The target is a YdhG-like domain-containing protein from unclassified Candidatus Saccharibacteria.

Target sequence: MHPLRPKVENIDEYLKLFPSDTQEKLEQIRTLIKESAPDTTETISYAIPCYKLGKKPVIYFAGYEKHVGIYPLPHNIDEAFEKELSSYVAGKGTLKFMLDQPLPIALIKKVILHKYAEAARNT

Starting nanobody, numbered sequentially along the chain: QVQLQESGGGLVQAGGSLRLSCVASGRISDDTAMVWFRQAPGKERKFVAAIFNIVTSYAESVKGRFTISRDNAKNTVHLQMNSLKPEDTAVYYCHSADFSTNEEYWGKGTQVTVSS

Structure prediction before any mutation:
């Protein structure tokens, strides 16, 4: 943990701020985004990792002491998809994944594909 | 609901410094990015700097000259602006984006004018 208010310019620098177990989870999310939404570019926005399609943000993610977060929640999803996400929803806008559990890879990929399709349809 | 109020703007000569402050009416959560934007006359509002938890990021045009910081005890975010240039002249806006609630707020802005 870096108490000196580190500045980051890219996702590689961001990941280095976290302990190895958190970093591993963030790398898994990053890999899933690269695989599922290949036309997006990675950047830092709001001081956290972000993937964009053109100028449009598709997905953000961030690391915390005991969890990782994915932002924002997908919109216009059916009831079955909403039910799949329900145990991971925190507040109105966060998917929260605890570090002491494996990431639900298939579910996260489904979220990425949905958000990518939304961004691509609205370009 | 959060209200944001900027202060610290004004007129300064090139090479000078200013410190902007943004006070939030409520506690700023760890899931909240605090951001400074600026808008020059006739131009789009542009990103300047952001802080999320302890991590910061900067627009290339201000890197090395501006520093963003937050004081959680006072619900305040600061922008220290050094080595000011005439092209830094703009209205500076404080912005909050709370990722846990999907809520965002803007301040009314504070004018910064850098004379040559």
């Amino acid at each position: 943990m870096h108490p000196l208010r580190p500045k980051v310019e890219n996702i590689d620098e961001y990941l280095k701020l976290f302990p190895s177990d958190t970093q591993e989870k963030l790398e898994q999310i990053r890999t899933l985004i690269k695989e599922s939404a290949p036309d997006t570019t990675e950047t830092i926005s709001y001081a956290i990792p972000c993937y964009k399609l053109g100028k449009k943000p598709v997905i953000y993610f961030a690391g915390y002491e005991k969890h990782v977060g994915i932002y924002p929640l997908p919109h216009n999803i059916d009831e079955a998809f909403e039910k799949e996400l329900s145990s991971y929803v925190a507040g109105k806008g966060t998917l929260k994944f605890m570090l002491d559990q494996p990431l639900p890879i298939a579910l996260i990929k489904k979220v990425i594909l949905h958000k990518y399709a939304e961004a691509a349809r609205n370009t | 609901q959060v209200q944001l109020q900027e202060s610290g703007g004004g007129l300064v000569q090139a090479g000078g410094s200013l410190r902007l402050s943004c006070v939030a009416s409520g506690r700023i959560s760890d899931d909240t990015a605090m951001v400074w934007f600026r808008q020059a006359p006739g131009k789009e509002r542009k990103f300047v700097a952001a802080i999320f938890n302890i991590v910061t990021s900067y627009a290339e045009s201000v890197k090395g000259r501006f520093t963003i910081s937050r004081d959680n005890a006072k619900n305040t975010v600061h922008l220290q602006m050094n080595s000011l240039k005439p092209e830094d002249t703009a209205v500076y806006y404080c912005h909050s984006a709370d990722f846990s609630t999907n809520e965002e707020y803007w301040g009314k802005g504070t004018q910064v004018t850098v004379s040559s």

Every structure and binding outcome here is computed, and none comes from an experiment.

## Trial 1: positions 33 and 52

The binder changes A to I at position 33 in CDR1 and F to K at position 52 in CDR2. A33 rests against target Y46, and F52 against target I48 and Y64. If these edits go ahead, the running best, for now the starting nanobody, is predicted to be by far the better binder.

No reliable complex emerges, and the pair is dropped. Isoleucine may crowd Y46, or lysine may put a charge where a hydrophobic ring fits.

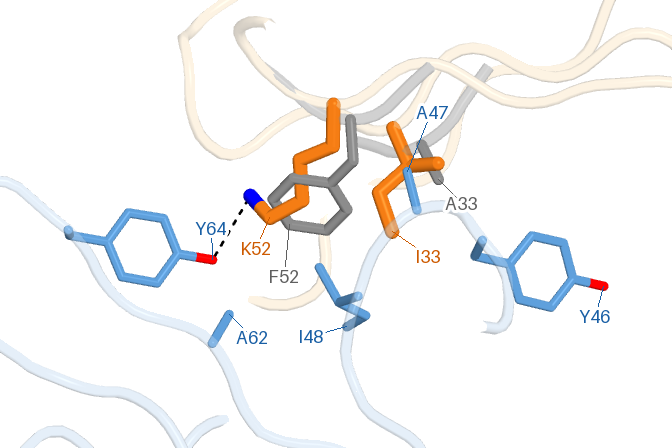
A to I at position 33 and F to K at position 52 near target Y46, I48 and Y64, with old side chains gray, new ones orange and target residues blue. Only one of the repeated predictions is pictured each time, with dashes for its possible hydrogen bonds; the discussion ignores those that don't recur across predictions.

## Trial 2: positions 97 and 100

In CDR3, the edits are A to I at position 97 and S to I at position 100. A97 touches target Y46, while S100 hydrogen-bonds backbone to backbone with target K92. Should they be adopted, the target is expected to be held much more weakly.

The binder's placement becomes uncertain, so neither is kept. Isoleucine branches close to the backbone and may distort the loop at either site.

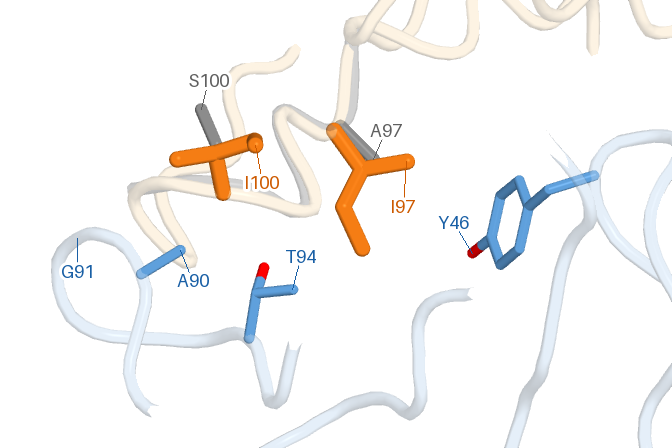
A to I at position 97 and S to I at position 100, near target Y46, A90 and T94.

## Trial 3: positions 57 and 100

This trial makes S to L at position 57 in CDR2 and S to L at position 100. The first serine touches target A47, and the second bonds to the backbone of target K92. When introduced into this binder, the pair impairs predicted binding and is set aside.

L57 adds target I44, and L100 adds target A90 and a backbone bond to G93. However, binder F52 leaves target Y64 and binder I54 leaves target P6, suggesting that the extra bulk shifts CDR2.

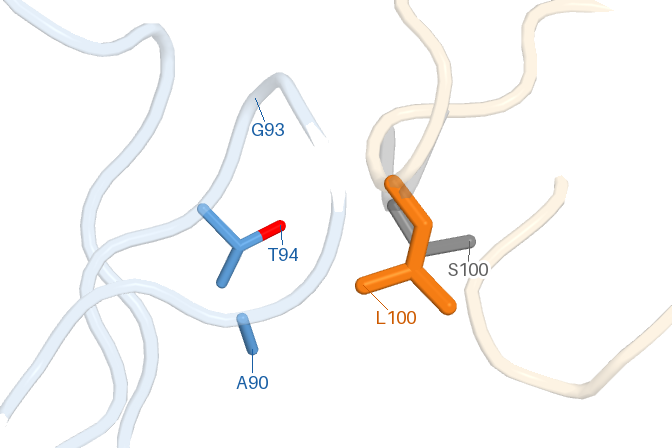
S to L at position 100, beside target A90, G93 and T94.

## Trial 4: positions 33 and 50

The edits are A to M at position 33 and A to G at position 50 in CDR2. Both alanines lie against target Y46. If they go ahead, the running best is expected to remain much the stronger binder.

The model finds no convincing arrangement, and both alanines stay. Methionine may be too long beside the tyrosine, while glycine removes a supporting methyl group and may loosen the backbone.

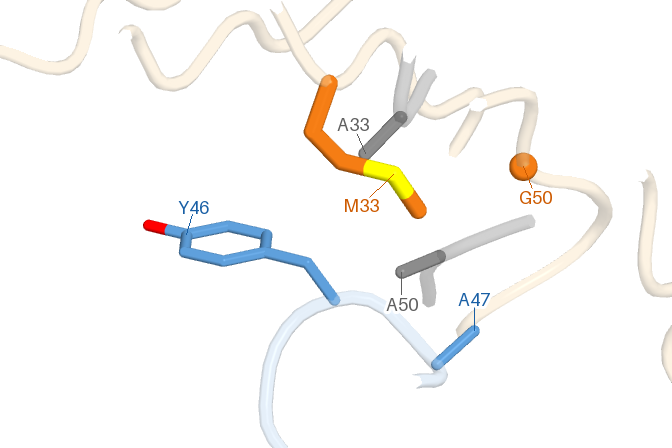
A to M at position 33 and A to G at position 50, with target Y46 and A47.

## Trial 5: position 54

The single edit is I to V at position 54, where the CDR2 isoleucine sits against target P6. Should it be adopted, the target is predicted to be held far more tightly, and this design becomes the running best.

V54 only grazes target L4, R5 and P6, while binder framework residue S69 gains contact with target R5. The shorter side chain might let this region settle differently, but the contacts do not explain so large a gain.

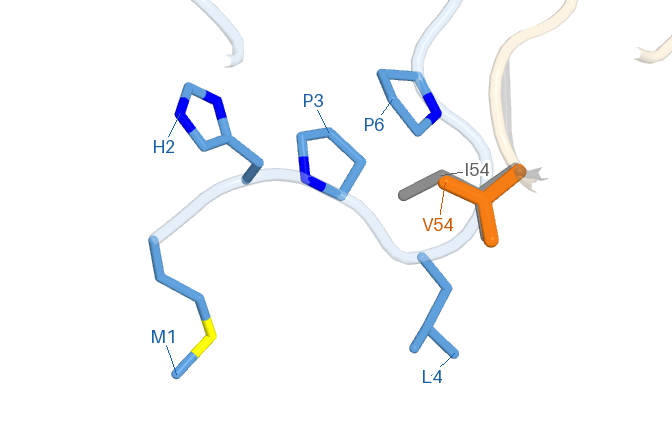
I to V at position 54, near the target's N-terminal residues, including L4 and P6.

## Trial 6: positions 55 and 99

Here the binder takes V to F at position 55 in CDR2 and F to L at position 99 in CDR3. V55 meets target V8 and the helical Y14 and L17; F99 nestles among target Y46, I48, Y60 and Y71. When introduced, these edits severely impair modelled binding, so they are discarded.

F55 keeps Y14 but trades V8 and L17 for target P6 and F18, perhaps because its ring cannot fit where valine does. L99 retains its neighbors, yet binder H95 loses its hydrogen bond and packing with target Y46.

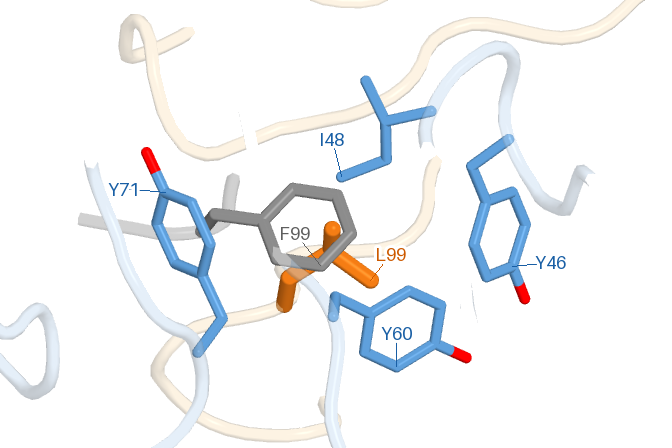
F to L at position 99, among target Y46, I48, Y60 and Y71.

## Trial 7: positions 57 and 102

The edits are S to N at position 57 and N to E at position 102 in CDR3. S57 touches target A47, and N102 merely brushes target P72, K92 and G93. If they go ahead, the running best is predicted to be outperformed, so both are carried forward.

N57 reaches target V8 and I44 and hydrogen-bonds to the backbone of A47. E102 lies against target P72 and hydrogen-bonds to H75. Binder S100 loses its backbone bond to target K92, but the new polar partnerships probably outweigh that. Neither edit can be credited alone.

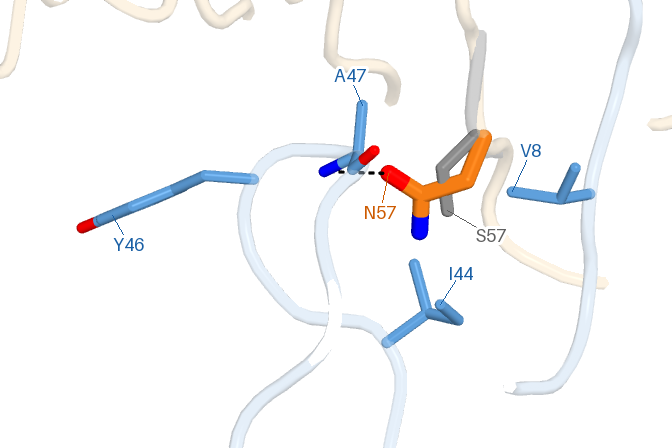
S to N at position 57, with target V8, I44, Y46 and A47.

## Trial 8: positions 100 and 102

This trial pairs S to E at position 100 with E to G at position 102. S100 now sits loosely by target Y71 and K92 to T94, while E102 engages target P72 and H75. Should the pair be adopted, the modelled hold on the target becomes far weaker, and it is rejected.

E100 touches target G91 and makes backbone bonds with K92 and G93, but G102 has no lasting partner. Binder D31 also loses target Y71 and T94. Removing the glutamate's anchor at H75 plausibly contributes.

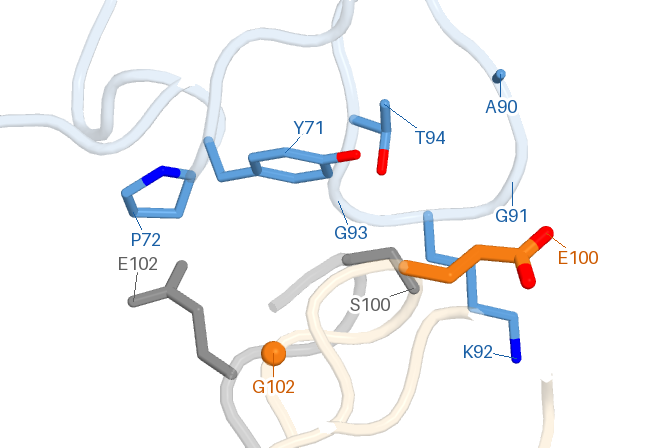
S to E at position 100 and E to G at position 102, near target Y71, P72 and the A90 to T94 loop.

## Trial 9: positions 55 and 56

The edits are V to Y at position 55 and T to M at position 56. V55 contacts target V8, Y14 and L17. T56 pairs its backbone with target P6 and V8, and its hydroxyl also bonds to the P6 backbone. When introduced, the edits greatly impair predicted binding and are not retained.

There is no dependable complex to inspect. Tyrosine, like phenylalanine, may be too large at 55, and methionine lacks threonine's hydroxyl.

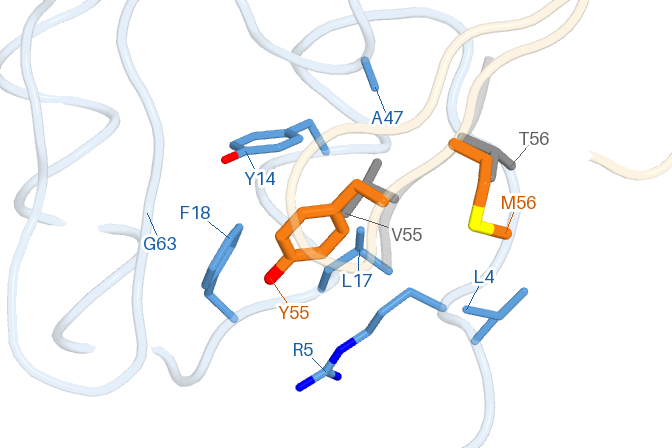
V to Y at position 55 and T to M at position 56, near target R5, Y14, L17 and F18.

## Trial 10: positions 53 and 97

The binder takes N to P at position 53 in CDR2 and A to P at position 97. N53 skims target Y64, and A97 touches target Y46. If these edits go ahead, the running best is predicted to be the better binder by a wide margin, so it stands.

P53 gains a backbone bond to target R5, and P97 still meets Y46. But binder A33 loses contact with that tyrosine, and binder H95 its hydrogen bond to it. Proline's rigid backbone probably disturbs the surrounding fit.

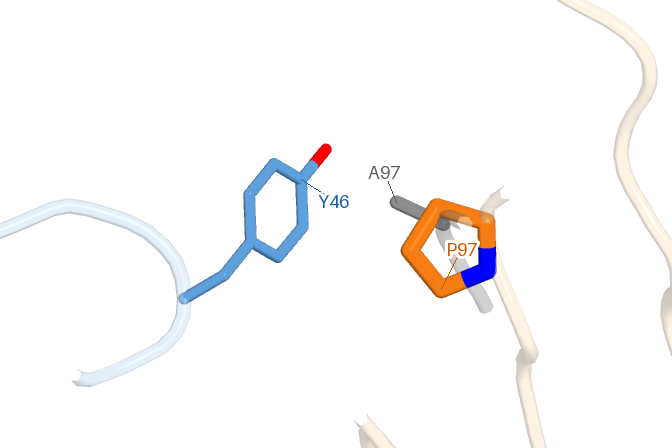
A to P at position 97, next to target Y46.

## Trial 11: positions 97 and 101

The edits are A to K at position 97 and T to S at position 101, both in CDR3. A97 contacts target Y46, and T101 contacts target K92. Should they be adopted, the target is expected to be held more tightly, making this the new running best.

Both new residues keep those partners. Binder S100 gains hydrogen bonds to the backbone of target K92 and G93, and binder E60 no longer sits near the like-charged target E9. Lysine's flexible stem may lie well along Y46, or the smaller serine may help the loop settle.

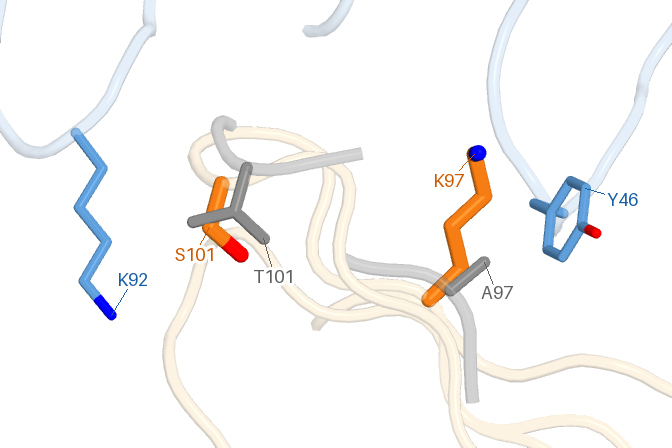
A to K at position 97 and T to S at position 101, with target Y46 and K92.

## Trial 12: position 99

The edit is F to H at position 99, whose ring sits among target Y46, I48, Y60 and Y71. When introduced into this binder, it has essentially no effect on predicted binding, and F99 stays.

H99 keeps these neighbors and adds a hydrogen bond to the Y46 backbone. Elsewhere, binder K97 gains a bond to target Y60, while binder D31 loses its bond to target Y64 and binder N57 swaps target A47 for V8. A polar ring seems acceptable, with gains and losses roughly cancelling.

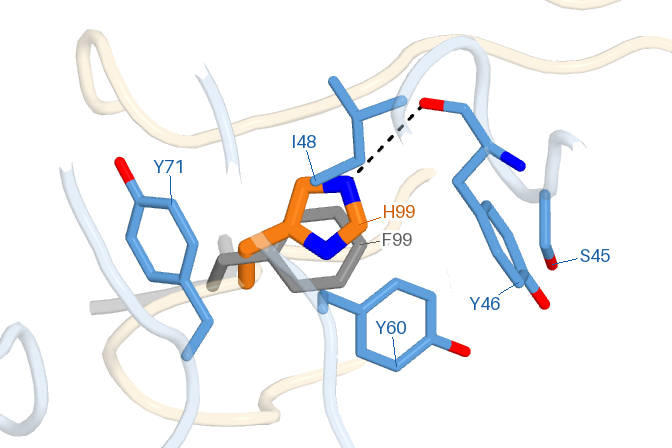
F to H at position 99, with target S45, Y46, I48, Y60 and Y71.

## Trial 13: position 51

This trial makes I to S at position 51, where the CDR2 isoleucine leans on target R5. If it goes ahead, the running best is expected to bind far better, so I51 remains.

S51 hardly reaches target R5 or A47. Binder V54 loses target P6, binder D31 loses target Y71, and binder R70 ends up near the like-charged R5. Isoleucine's hydrophobic bulk probably both supports the arginine's stem and braces CDR2.

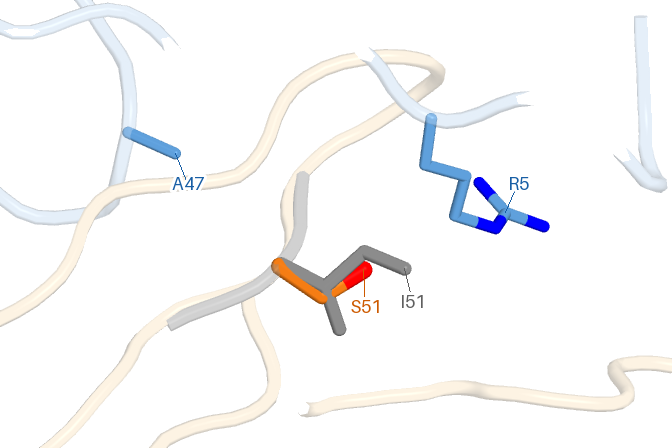
I to S at position 51, near target R5 and A47.

## Trial 14: positions 57 and 100

The edits are N to I at position 57 and S to Q at position 100. N57 touches target I44 and A47 and bonds to the A47 backbone; S100 hydrogen-bonds with target K92, G93 and T94. Should they be adopted, the target is predicted to be held much more weakly, and they are dropped.

I57 lies against target V8, I44 and A47 but has no side-chain hydrogen bond to offer. Q100 makes only glancing contact with the target loop. Both sites appear to benefit from compact polar groups.

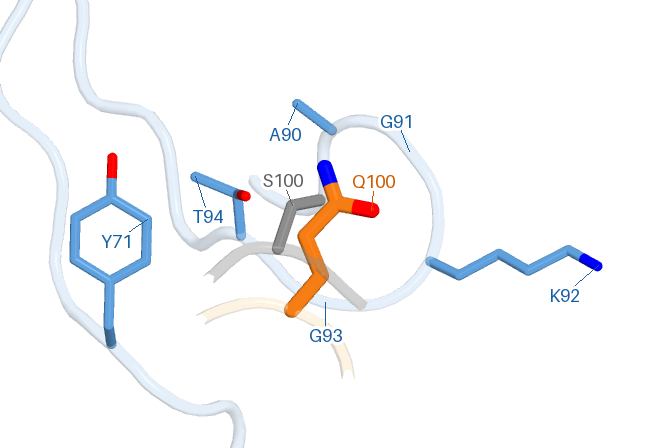
S to Q at position 100, beside target Y71 and the A90 to T94 loop.

## Trial 15: positions 50 and 99

The binder takes A to V at position 50 and F to L at position 99. Both original residues touch target Y46, and F99 also meets I48, Y60 and Y71. When introduced, the pair impairs computed binding and is left behind.

V50 adds target A47 and L99 keeps its partners, but binder D31, V54 and V55 lose contacts with target Y64, P6 and Y14 respectively. Valine may nudge CDR2 aside, or leucine may fill the aromatic site less well than a ring.

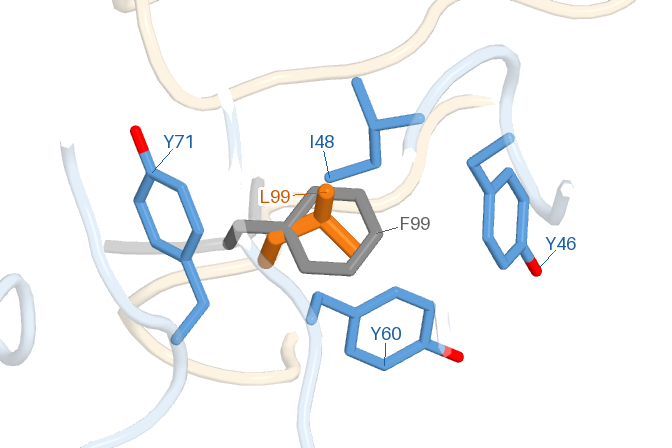
F to L at position 99, surrounded by target Y46, I48, Y60 and Y71.

## Trial 16: positions 33 and 57

The edits are A to L at position 33 and N to A at position 57. A33 adjoins target Y46, while N57 contacts target I44 and hydrogen-bonds to A47. If they go ahead, the running best is predicted to stay far ahead, so neither is kept.

The complex cannot be modelled with confidence. Leucine may crowd Y46, and alanine gives up asparagine's hydrogen bond.

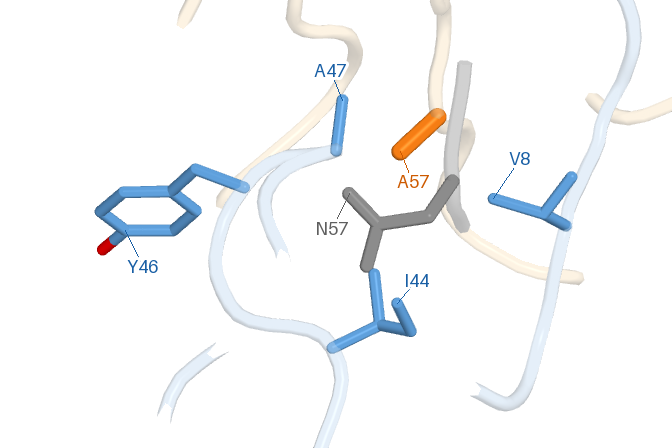
N to A at position 57, with target V8, I44, Y46 and A47.

## Trial 17: position 54

The edit is V to I at position 54, restoring the starting residue. V54 currently rests on target P6. Should it be adopted, the target is expected to be held about equally tightly, and V54 stays.

I54 touches P6 too, with no other contact changes. Valine's large advantage in trial 5 does not recur, so it may depend on the surrounding sequence or partly reflect variation in the predictions.

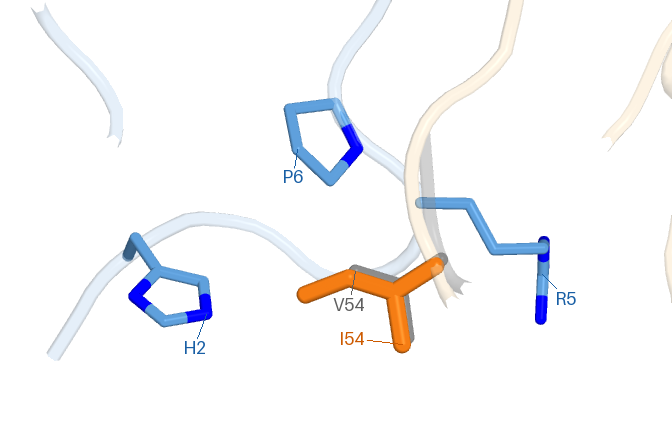
V to I at position 54, near target H2, R5 and P6.

## Trial 18: position 51

This trial makes I to A at position 51, again replacing the side chain against target R5. When introduced into this binder, it impairs predicted binding and is not carried forward.

A51 scarcely touches target R5 or A47, while binder V54 loses target P6 and binder S69 loses R5. As serine also fares poorly, the likely problem is lost bulk.

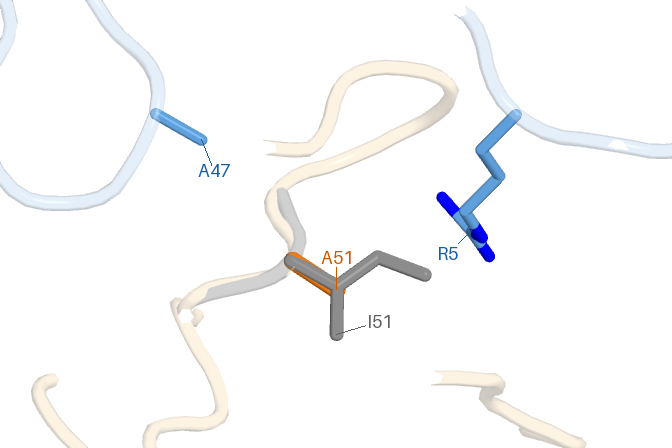
I to A at position 51, with target R5 and A47.

## Trial 19: positions 50 and 52

The edits are A to Y at position 50 and F to L at position 52. A50 sits against target Y46, and F52 spans target I48 and Y64. If they go ahead, the running best is predicted to be much the better binder, and it is retained.

No trustworthy binding arrangement appears. Tyrosine may collide with Y46, and leucine lacks the flat ring that meets Y64.

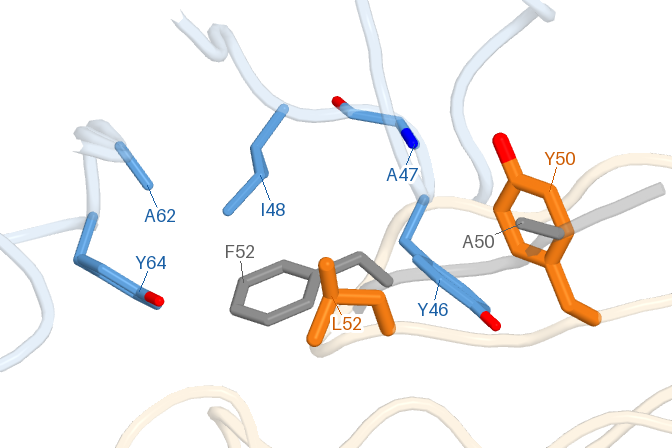
A to Y at position 50 and F to L at position 52, near target Y46, I48 and Y64.

## What the target favors

The best design overall comes from trial 11. It carries I to V at position 54, S to N at position 57, A to K at position 97, T to S at position 101 and N to E at position 102. Its modelled interface is confident, and it is predicted to bind far better than the starting nanobody.

Final sequence: QVQLQESGGGLVQAGGSLRLSCVASGRISDDTAMVWFRQAPGKERKFVAAIFNVVTNYAESVKGRFTISRDNAKNTVHLQMNSLKPEDTAVYYCHSKDFSSEEEYWGKGTQVTVSS

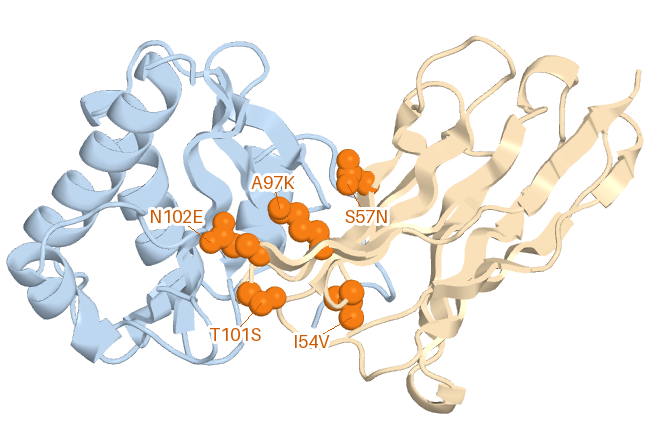
The whole final complex, with the target pale blue, the binder pale orange and side chains that differ from the start as orange spheres.

The predictions favor a close fit around target Y46, formed by binder A33, V35, A50, H95, K97 and F99. Alanine is preferred at 33 and 50, and a ring, phenylalanine or histidine, at 99. Along the target's N-terminal region, they favor hydrophobic bulk at binder position 51, valine or isoleucine at 54, compact V55 and hydrogen-bonding T56. Binder F52 covers target I48 and Y64, and binder K63 forms a salt bridge with target E9.

Polar side chains are favored where they find partners: binder D31 at target Y64 and Y71, N57 at the target's A47 backbone, S100 at its K92 to T94 loop, and E102 at its H75.

The predictions argue against shrinking binder position 51. Less certainly, because these edits come in pairs, they disfavor enlarging 33, 50 or 100, replacing F52, aromatic rings at 55, nonpolar residues at 57, proline at 53 or 97, and glycine at 102.